# A helical minibinder against S100 calcium binding protein beta

## The starting design and its site

The target was S100 calcium binding protein beta, from jawed vertebrates.

Target sequence: MTDLETSMATIIAVFHKYAEREGDKHKLKKSELKDLINDELPNLLGHVKDQATLDGLMESLDADGDAECDFQEFMTFVTMVTICCHEF

The starting design was a minibinder of 89 residues: GEEEEELSEEELRRRILALLADIALRYLARRIRREIERKKGEGATEEVIDRYLRAFEIVFKLRGEKVGNPEKARRAFRRAKRRIREILQ

A model of the two together, with the target as the first chain:
Amino acid sequence: MTDLETSMATIIAVFHKYAEREGDKHKLKKSELKDLINDELPNLLGHVKDQATLDGLMESLDADGDAECDFQEFMTFVTMVTICCHEF
Amino acid sequence: GEEEEELSEEELRRRILALLADIALRYLARRIRREIERKKGEGATEEVIDRYLRAFEIVFKLRGEKVGNPEKARRAFRRAKRRIREILQ
Repeated sequence: MTDLETSMATIIAVFHKYAEREGDKHKLKKSELKDLINDELPNLLGHVKDQATLDGLMESLDADGDAECDFQEFMTFVTMVTICCHEF
Repeated sequence: GEEEEELSEEELRRRILALLADIALRYLARRIRREIERKKGEGATEEVIDRYLRAFEIVFKLRGEKVGNPEKARRAFRRAKRRIREILQ
């Protein structure tokens, strides 16, 4: 597997690692998204400690209004982080 | 040669990364456009755009705080926002 293929597989695996912790194992709860950011992206985004920031992020990503983040919404977030790191 | 590779590889890498970022921005704009079309009867087009841009802004804010340069993050976000709005027109 190439580095890019490995990276994509890792992104998918990370989503499931956190989504499968509780309840609906196909979606990320707000707490699971927080844990994902803090444990998997600390070098890019730091730690999300502010509840208003986490609430705002989840509300903005949650297209369906179910207060959870599906894989497509997660990939939208990953896209935003990637763009941010490149632009920065 | 290897010396050519050293100089042109860095430039090629930079150009490839810029192209990938443009593709990613166009993907994000396409997601926004699809949601606008899906929600036309429920809300304003600008409300959908603003929701996506708020998430985007939060990401830049977190990055700026992490690297200790929030002003650079604000400038970078304004550049990205402008490009998204250009694509959406």

All the structures here were computed, and every effect on binding was judged from those models, with nothing measured.

The binder lay with three helices against the target. Helix 1 ran along the target's T76, M80, I83 and H86. Helix 2 set A55, F56, V59 and F60 against a largely nonpolar patch around the target's M80 and C84, and reached toward the target's L44 and L45. Helix 3 met the target's terminal E87 and F88, with binder R79 forming a salt bridge to that glutamate.

Each trial made one or more replacements in the template, meaning the best design up to that point.

## The rim of the interface

Trial 1, E35M+G64S, gave weaker predicted binding. In the template, binder E35 had rested against the target's A63, and G64 had grazed the target's F88. The variant could not be placed reliably on the target, so its contacts offered no explanation, and both replacements were dropped.

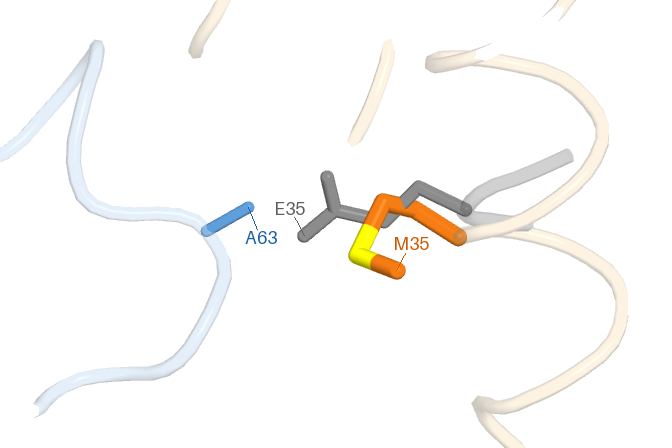
E35M beside the target's A63, with the old side chain gray, the new one orange and the target blue. Here and below, any dashes link polar atoms that lie close in one sampled model; a bond that most other predictions lack is treated as absent in the text.

With L25Y+K72R in trial 2, predicted binding became stronger. Binder L25 had lain against the target's I83; tyrosine kept that contact, reached the target's E87 and hydrogen-bonded to it. Arginine at 72 stayed against the target's F88, as lysine had, and added a hydrogen bond to its backbone. Both replacements thus added a polar link while keeping a nonpolar contact, which plausibly explained the gain. The pair entered the template.

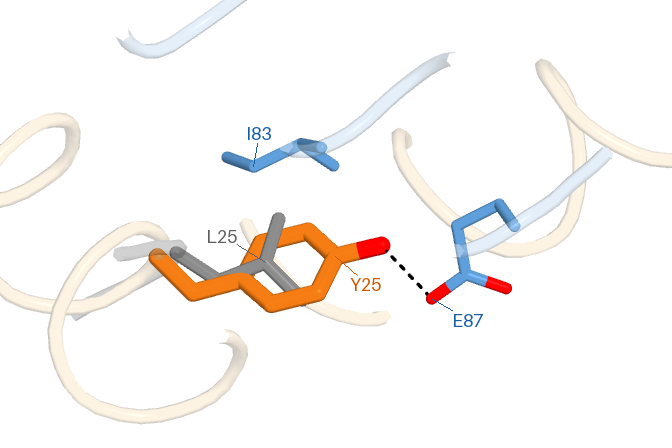
L25Y with the target's I83 and E87.

Trial 3 made R31K+R51E, and predicted binding was weaker. Binder R31 had hydrogen-bonded to the target's T76, and R51 to the backbone of the target's S60. Lysine and glutamate made only glancing contact. Glutamate could not donate the bond that arginine had, and it brought negative charge near the target's E59. Small gains elsewhere apparently did not compensate, and the template stood.

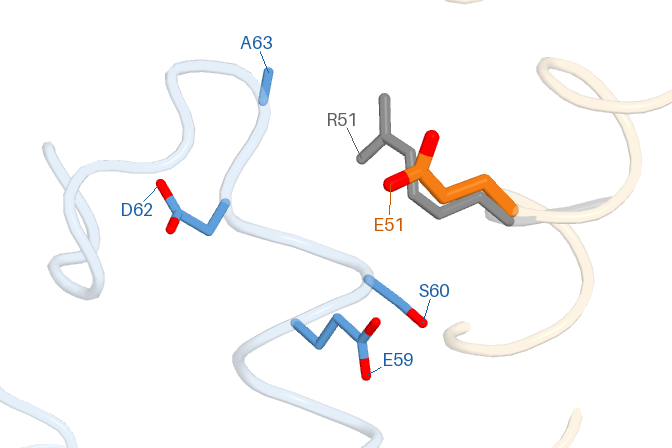
R51E with the target's E59, S60, D62 and A63.

## The central patch and its surroundings

In trial 4, L28I+V67E+A80V strengthened predicted binding. Isoleucine at binder position 28 kept leucine's contact with the target's M80 and added T79. Valine at binder position 80 settled against the target's I83 and E87, where alanine had only brushed I83. Glutamate at 67 touched the target's F88, as valine had. Binder Y52 also gained the target's M80, while R63 lost its hydrogen bond to the target's N43 backbone. Fuller packing was a likely reason for the gain, though no replacement was tested alone. All three were carried forward.

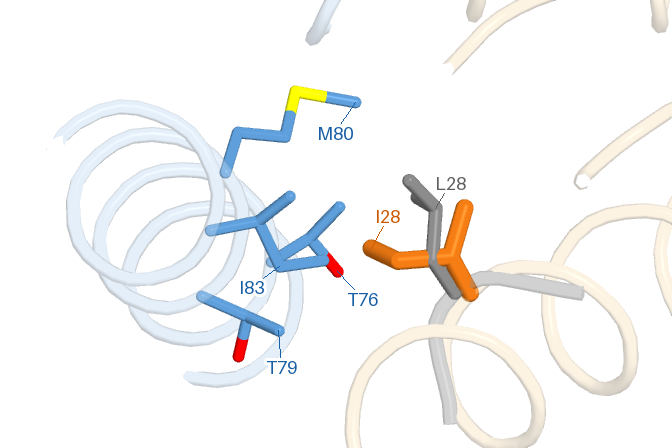
L28I with the target's T76, T79, M80 and I83.

Trial 5, I36V, left predicted binding about the same. Neither side chain at this helix 1 position touched the target consistently, so removing a methyl group had little to disturb at the interface. Isoleucine stayed.

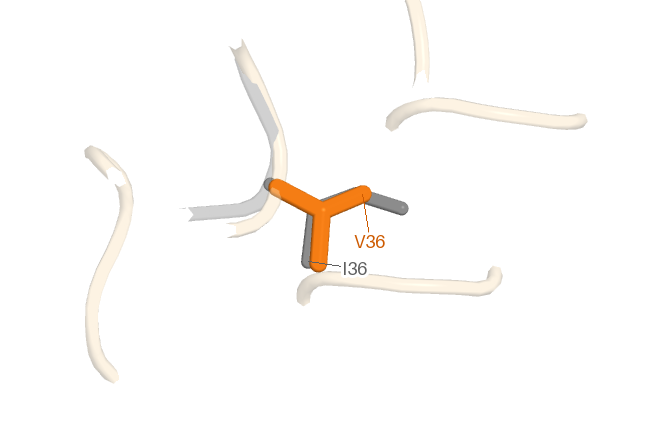
I36V, with no target residue near enough to be drawn.

Predicted binding was weaker for R31K+K66E+A76V in trial 6. Lysine at binder position 31 again failed to keep the hydrogen bond to the target's T76. Glutamate at 66 held the target's L45 and G46 but lost N43, while valine at binder position 76 met the target's E87 just as alanine had. Elsewhere, binder R63 regained its bond to the target's N43, and F60 lost the target's E87. Adding negative charge against an acidic target may have contributed, but the effects could not be separated. None was kept.

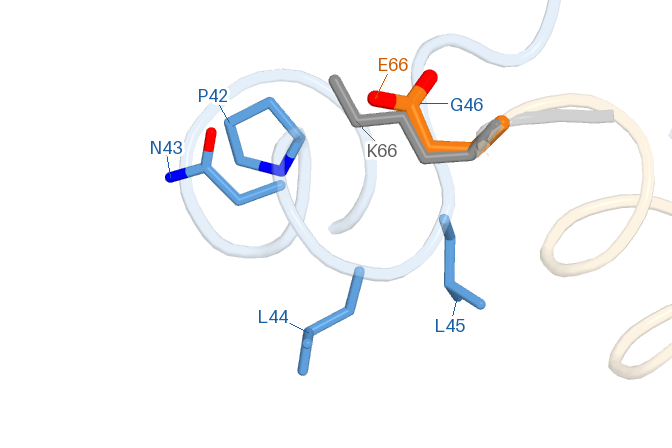
K66E with the target's stretch from P42 to G46.

Trial 7, G41S+V59I, produced stronger predicted binding. Binder position 41 lay in a loop and had no lasting target contact before or after. Position 59, on helix 2, faced the target's F77, M80, V81 and C84 with either side chain. Isoleucine's extra carbon may have filled this hydrophobic pocket more completely, although a contribution from the serine could not be excluded. Both joined the template.

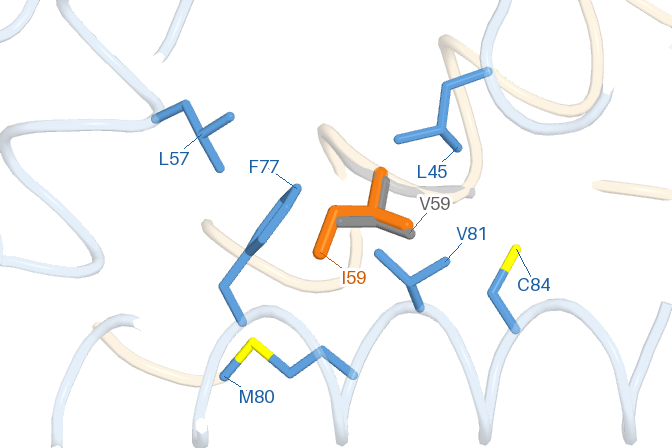
V59I among the target's L45, L57, F77, M80, V81 and C84.

## Helix 1 near the target's T76

R31Q, in trial 8, made no appreciable difference to predicted binding. Glutamine exchanged arginine's hydrogen bond to the target's T76 for one to the target's Q72. This suggested that the position needed neither a positive charge nor that particular partner. The template kept arginine.

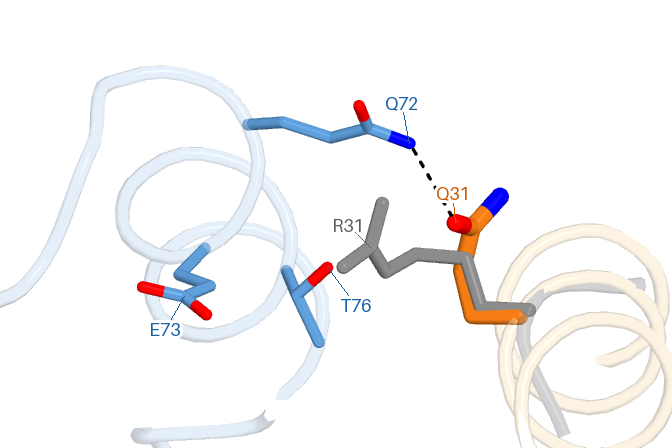
R31Q with the target's Q72, E73 and T76.

Trial 9 combined A24V+R31L and weakened predicted binding. Valine at binder position 24 touched the target's I83, as alanine had. Leucine at 31 lay against the target's T76 but could not hydrogen-bond to it, and binder Y27 lost contact with the target's T79. The missing bond fitted the results with lysine and glutamine, though valine, which suits a helix less well than alanine, might have shared the cost. The pair was discarded.

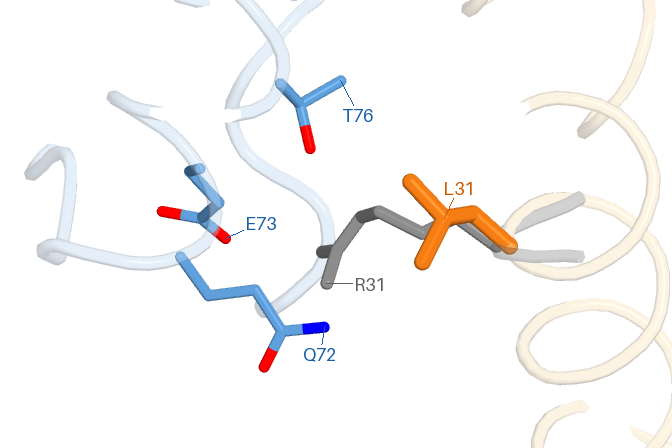
R31L with the target's Q72, E73 and T76.

## The target's tail, the pocket and their flanks

In trial 10, the single replacement A73D made predicted binding much weaker. Binder A73, on helix 3, had sat against the target's F88, whereas aspartate hardly reached it. Binder F60 also lost the target's E87, and R63 lost the target's L44 and C84, despite some new contacts farther away. A carboxylate was probably a poor neighbor for an aromatic ring at the target's acidic end. Alanine remained.

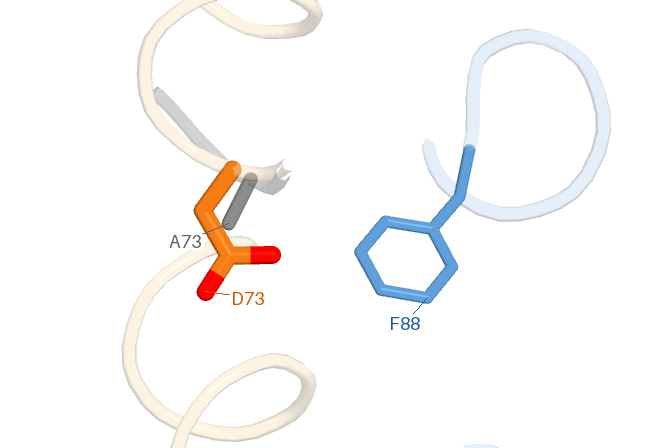
A73D beside the target's F88.

Predicted binding was also much weaker in trial 11, with A21G+R51N+I59N. The modelled complex was too uncertain to show new contacts. In the template, binder A21 had touched the target's H86, R51 had bonded to the target's S60 backbone, and I59 had occupied the hydrophobic pocket. A polar amide in that pocket was a natural suspect, but glycine could also have loosened helix 1, and asparagine lacked arginine's reach. All three were set aside.

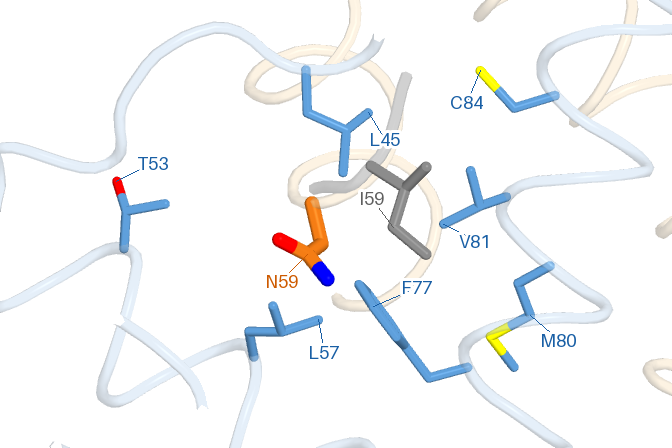
I59N, laid onto the template's pose, with the target's L45, L57, F77, M80, V81 and C84.

Trial 12 tested K66Q, and predicted binding was essentially unchanged. Glutamine kept the target's L45 and G46 and traded N43 for L44. Lysine's charge therefore seemed dispensable at this end of helix 2, but with no clear gain, lysine stayed.

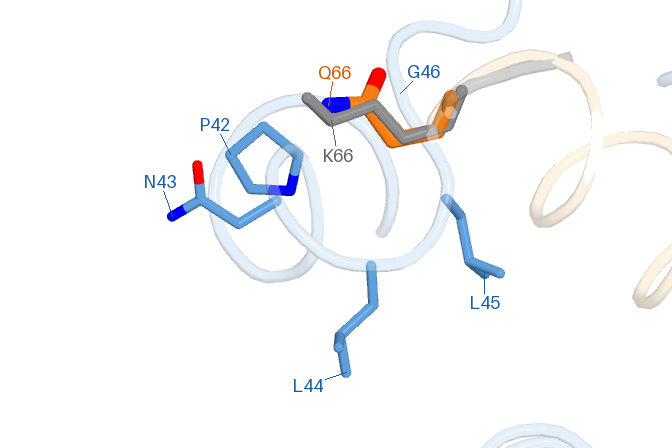
K66Q with the target's stretch from P42 to G46.

Y27T+R72V, in trial 13, led to far weaker predicted binding. Binder Y27 had by then been resting against the target's T79, and the shorter threonine made no lasting contact. Valine at 72 still touched the target's F88 but could not supply arginine's hydrogen bond to its backbone. Either loss could have mattered, and neither replacement was adopted.

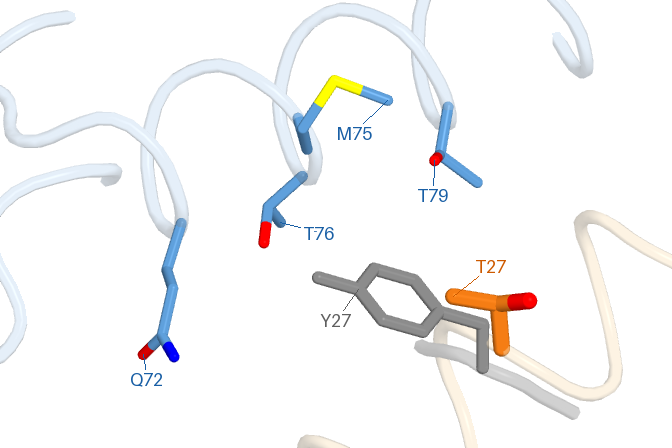
Y27T with the target's Q72, M75, T76 and T79.

## Around the target's I83, C84 and H86

Trial 14, A21V, gave stronger predicted binding. Like alanine, valine lay against the target's H86, and its larger side chain may have covered the ring better. The contacts alone did not explain the gain, since binder Y25 actually lost some packing with the target's E87. Valine went into the template.

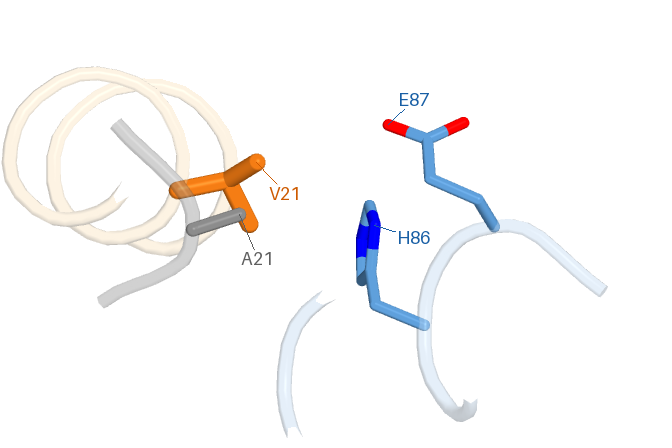
A21V with the target's H86 and E87.

With R38E+F60Q+R63I in trial 15, predicted binding was far weaker. Binder R38 had made no regular target contact. F60 had covered the target's C84 and E87, while R63 had lain against the target's L44, C84 and F88 and hydrogen-bonded to the L44 backbone. No dependable arrangement emerged for the variant, and the template was unchanged.

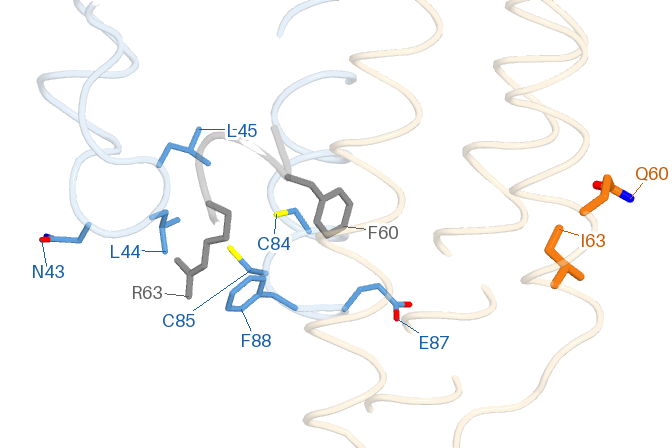
R63I+F60Q, laid onto the template's pose, with the target's L44, L45, C84, E87 and F88.

Trial 16 made only F60Q+R63I, and predicted binding was again much weaker, with the binder's placement uncertain. R38E was therefore not needed for the loss. The remaining pair removed both an aromatic ring and a backbone hydrogen bond from around the target's C84, and it too was rejected.

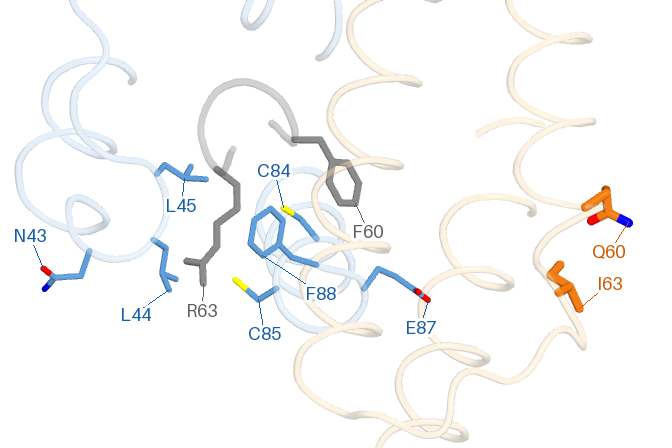
R63I+F60Q on the template's pose, near the target's N43, L44, L45, C84 and F88.

In trial 17, A24L+R63I+N69D yielded stronger predicted binding. Leucine at binder position 24 extended alanine's contact with the target's I83 to T79 and T82. Isoleucine at 63 gave up the target's L44 and the hydrogen bond, but nestled against the target's L45, C84 and F88. Loop position 69 only skimmed the target's F88 before and after. Binder F56 gained the target's C84, and E35 left the target's A63. Broader nonpolar contact probably helped, and all three were kept. Because R63I was tolerated here, F60Q became the likelier cause of the two preceding losses, although it was never tested alone.

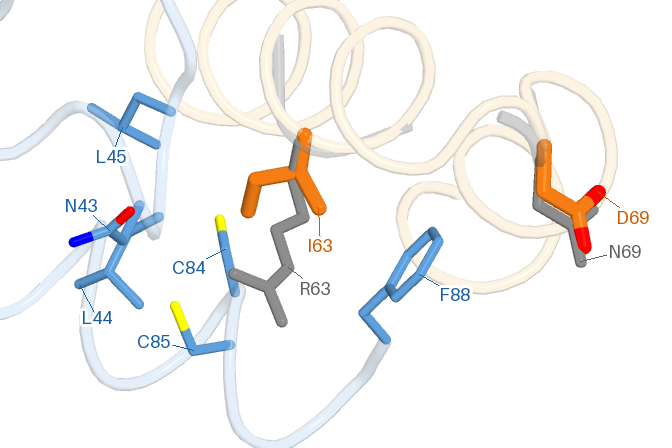
R63I+N69D with the target's N43, L44, L45, C84 and F88.

Trial 18, F56H, left predicted binding far weaker. Binder F56 had lain across the target's M80, I83 and C84, and with histidine no trustworthy complex was predicted. The smaller, more polar ring was presumably a poor match for that hydrophobic surface. Phenylalanine was retained.

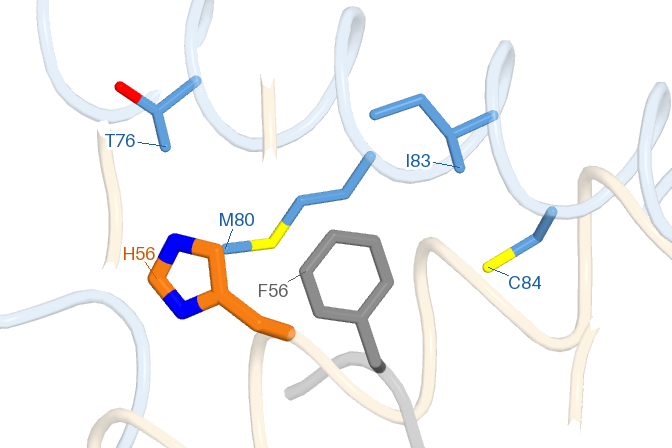
F56H, laid onto the template's pose, with the target's T76, M80, I83 and C84.

## What the target wanted from a binder

The best design came from trial 17. It carried A21V+A24L+L25Y+L28I+G41S+V59I+R63I+V67E+N69D+K72R+A80V, had a confidently modelled interface, and was predicted to bind far more strongly than the start.

Final sequence: GEEEEELSEEELRRRILALLVDILYRYIARRIRREIERKKSEGATEEVIDRYLRAFEIIFKLIGEKEGDPERARRAFRRVKRRIREILQ

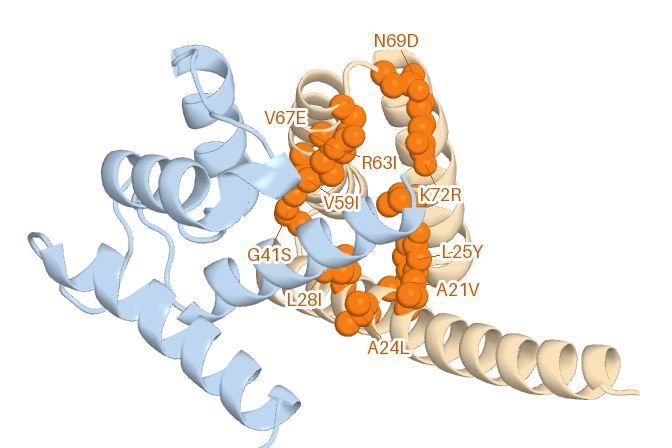
The final complex, with the target pale blue, the binder pale orange and the side chains that differ from the start as orange spheres.

The predictions favored a hydrophobic center on helix 2, with binder F56, I59, F60 and I63 covering the target's F77, M80, V81, I83, C84 and nearby L45. On helix 1 they favored V21 against the target's H86, and L24, Y27 and I28 around the target's T79. Apart from V21 and F56, these preferences rested on trials with several replacements.

At the rim, the favored designs had side chains able to hydrogen-bond: arginine or glutamine at binder position 31, R51 toward the target's S60, Y25 and the never-varied R79 toward the target's E87, and R72 toward the target's F88 backbone. Position 66 accepted lysine or glutamine.

The predictions argued most directly against aspartate in place of the small, nonpolar A73, and against histidine at 56. Less directly, they disfavored polar side chains at 59 and 60, shortening Y27, and giving up the hydrogen bonds at 31, 51 and 72.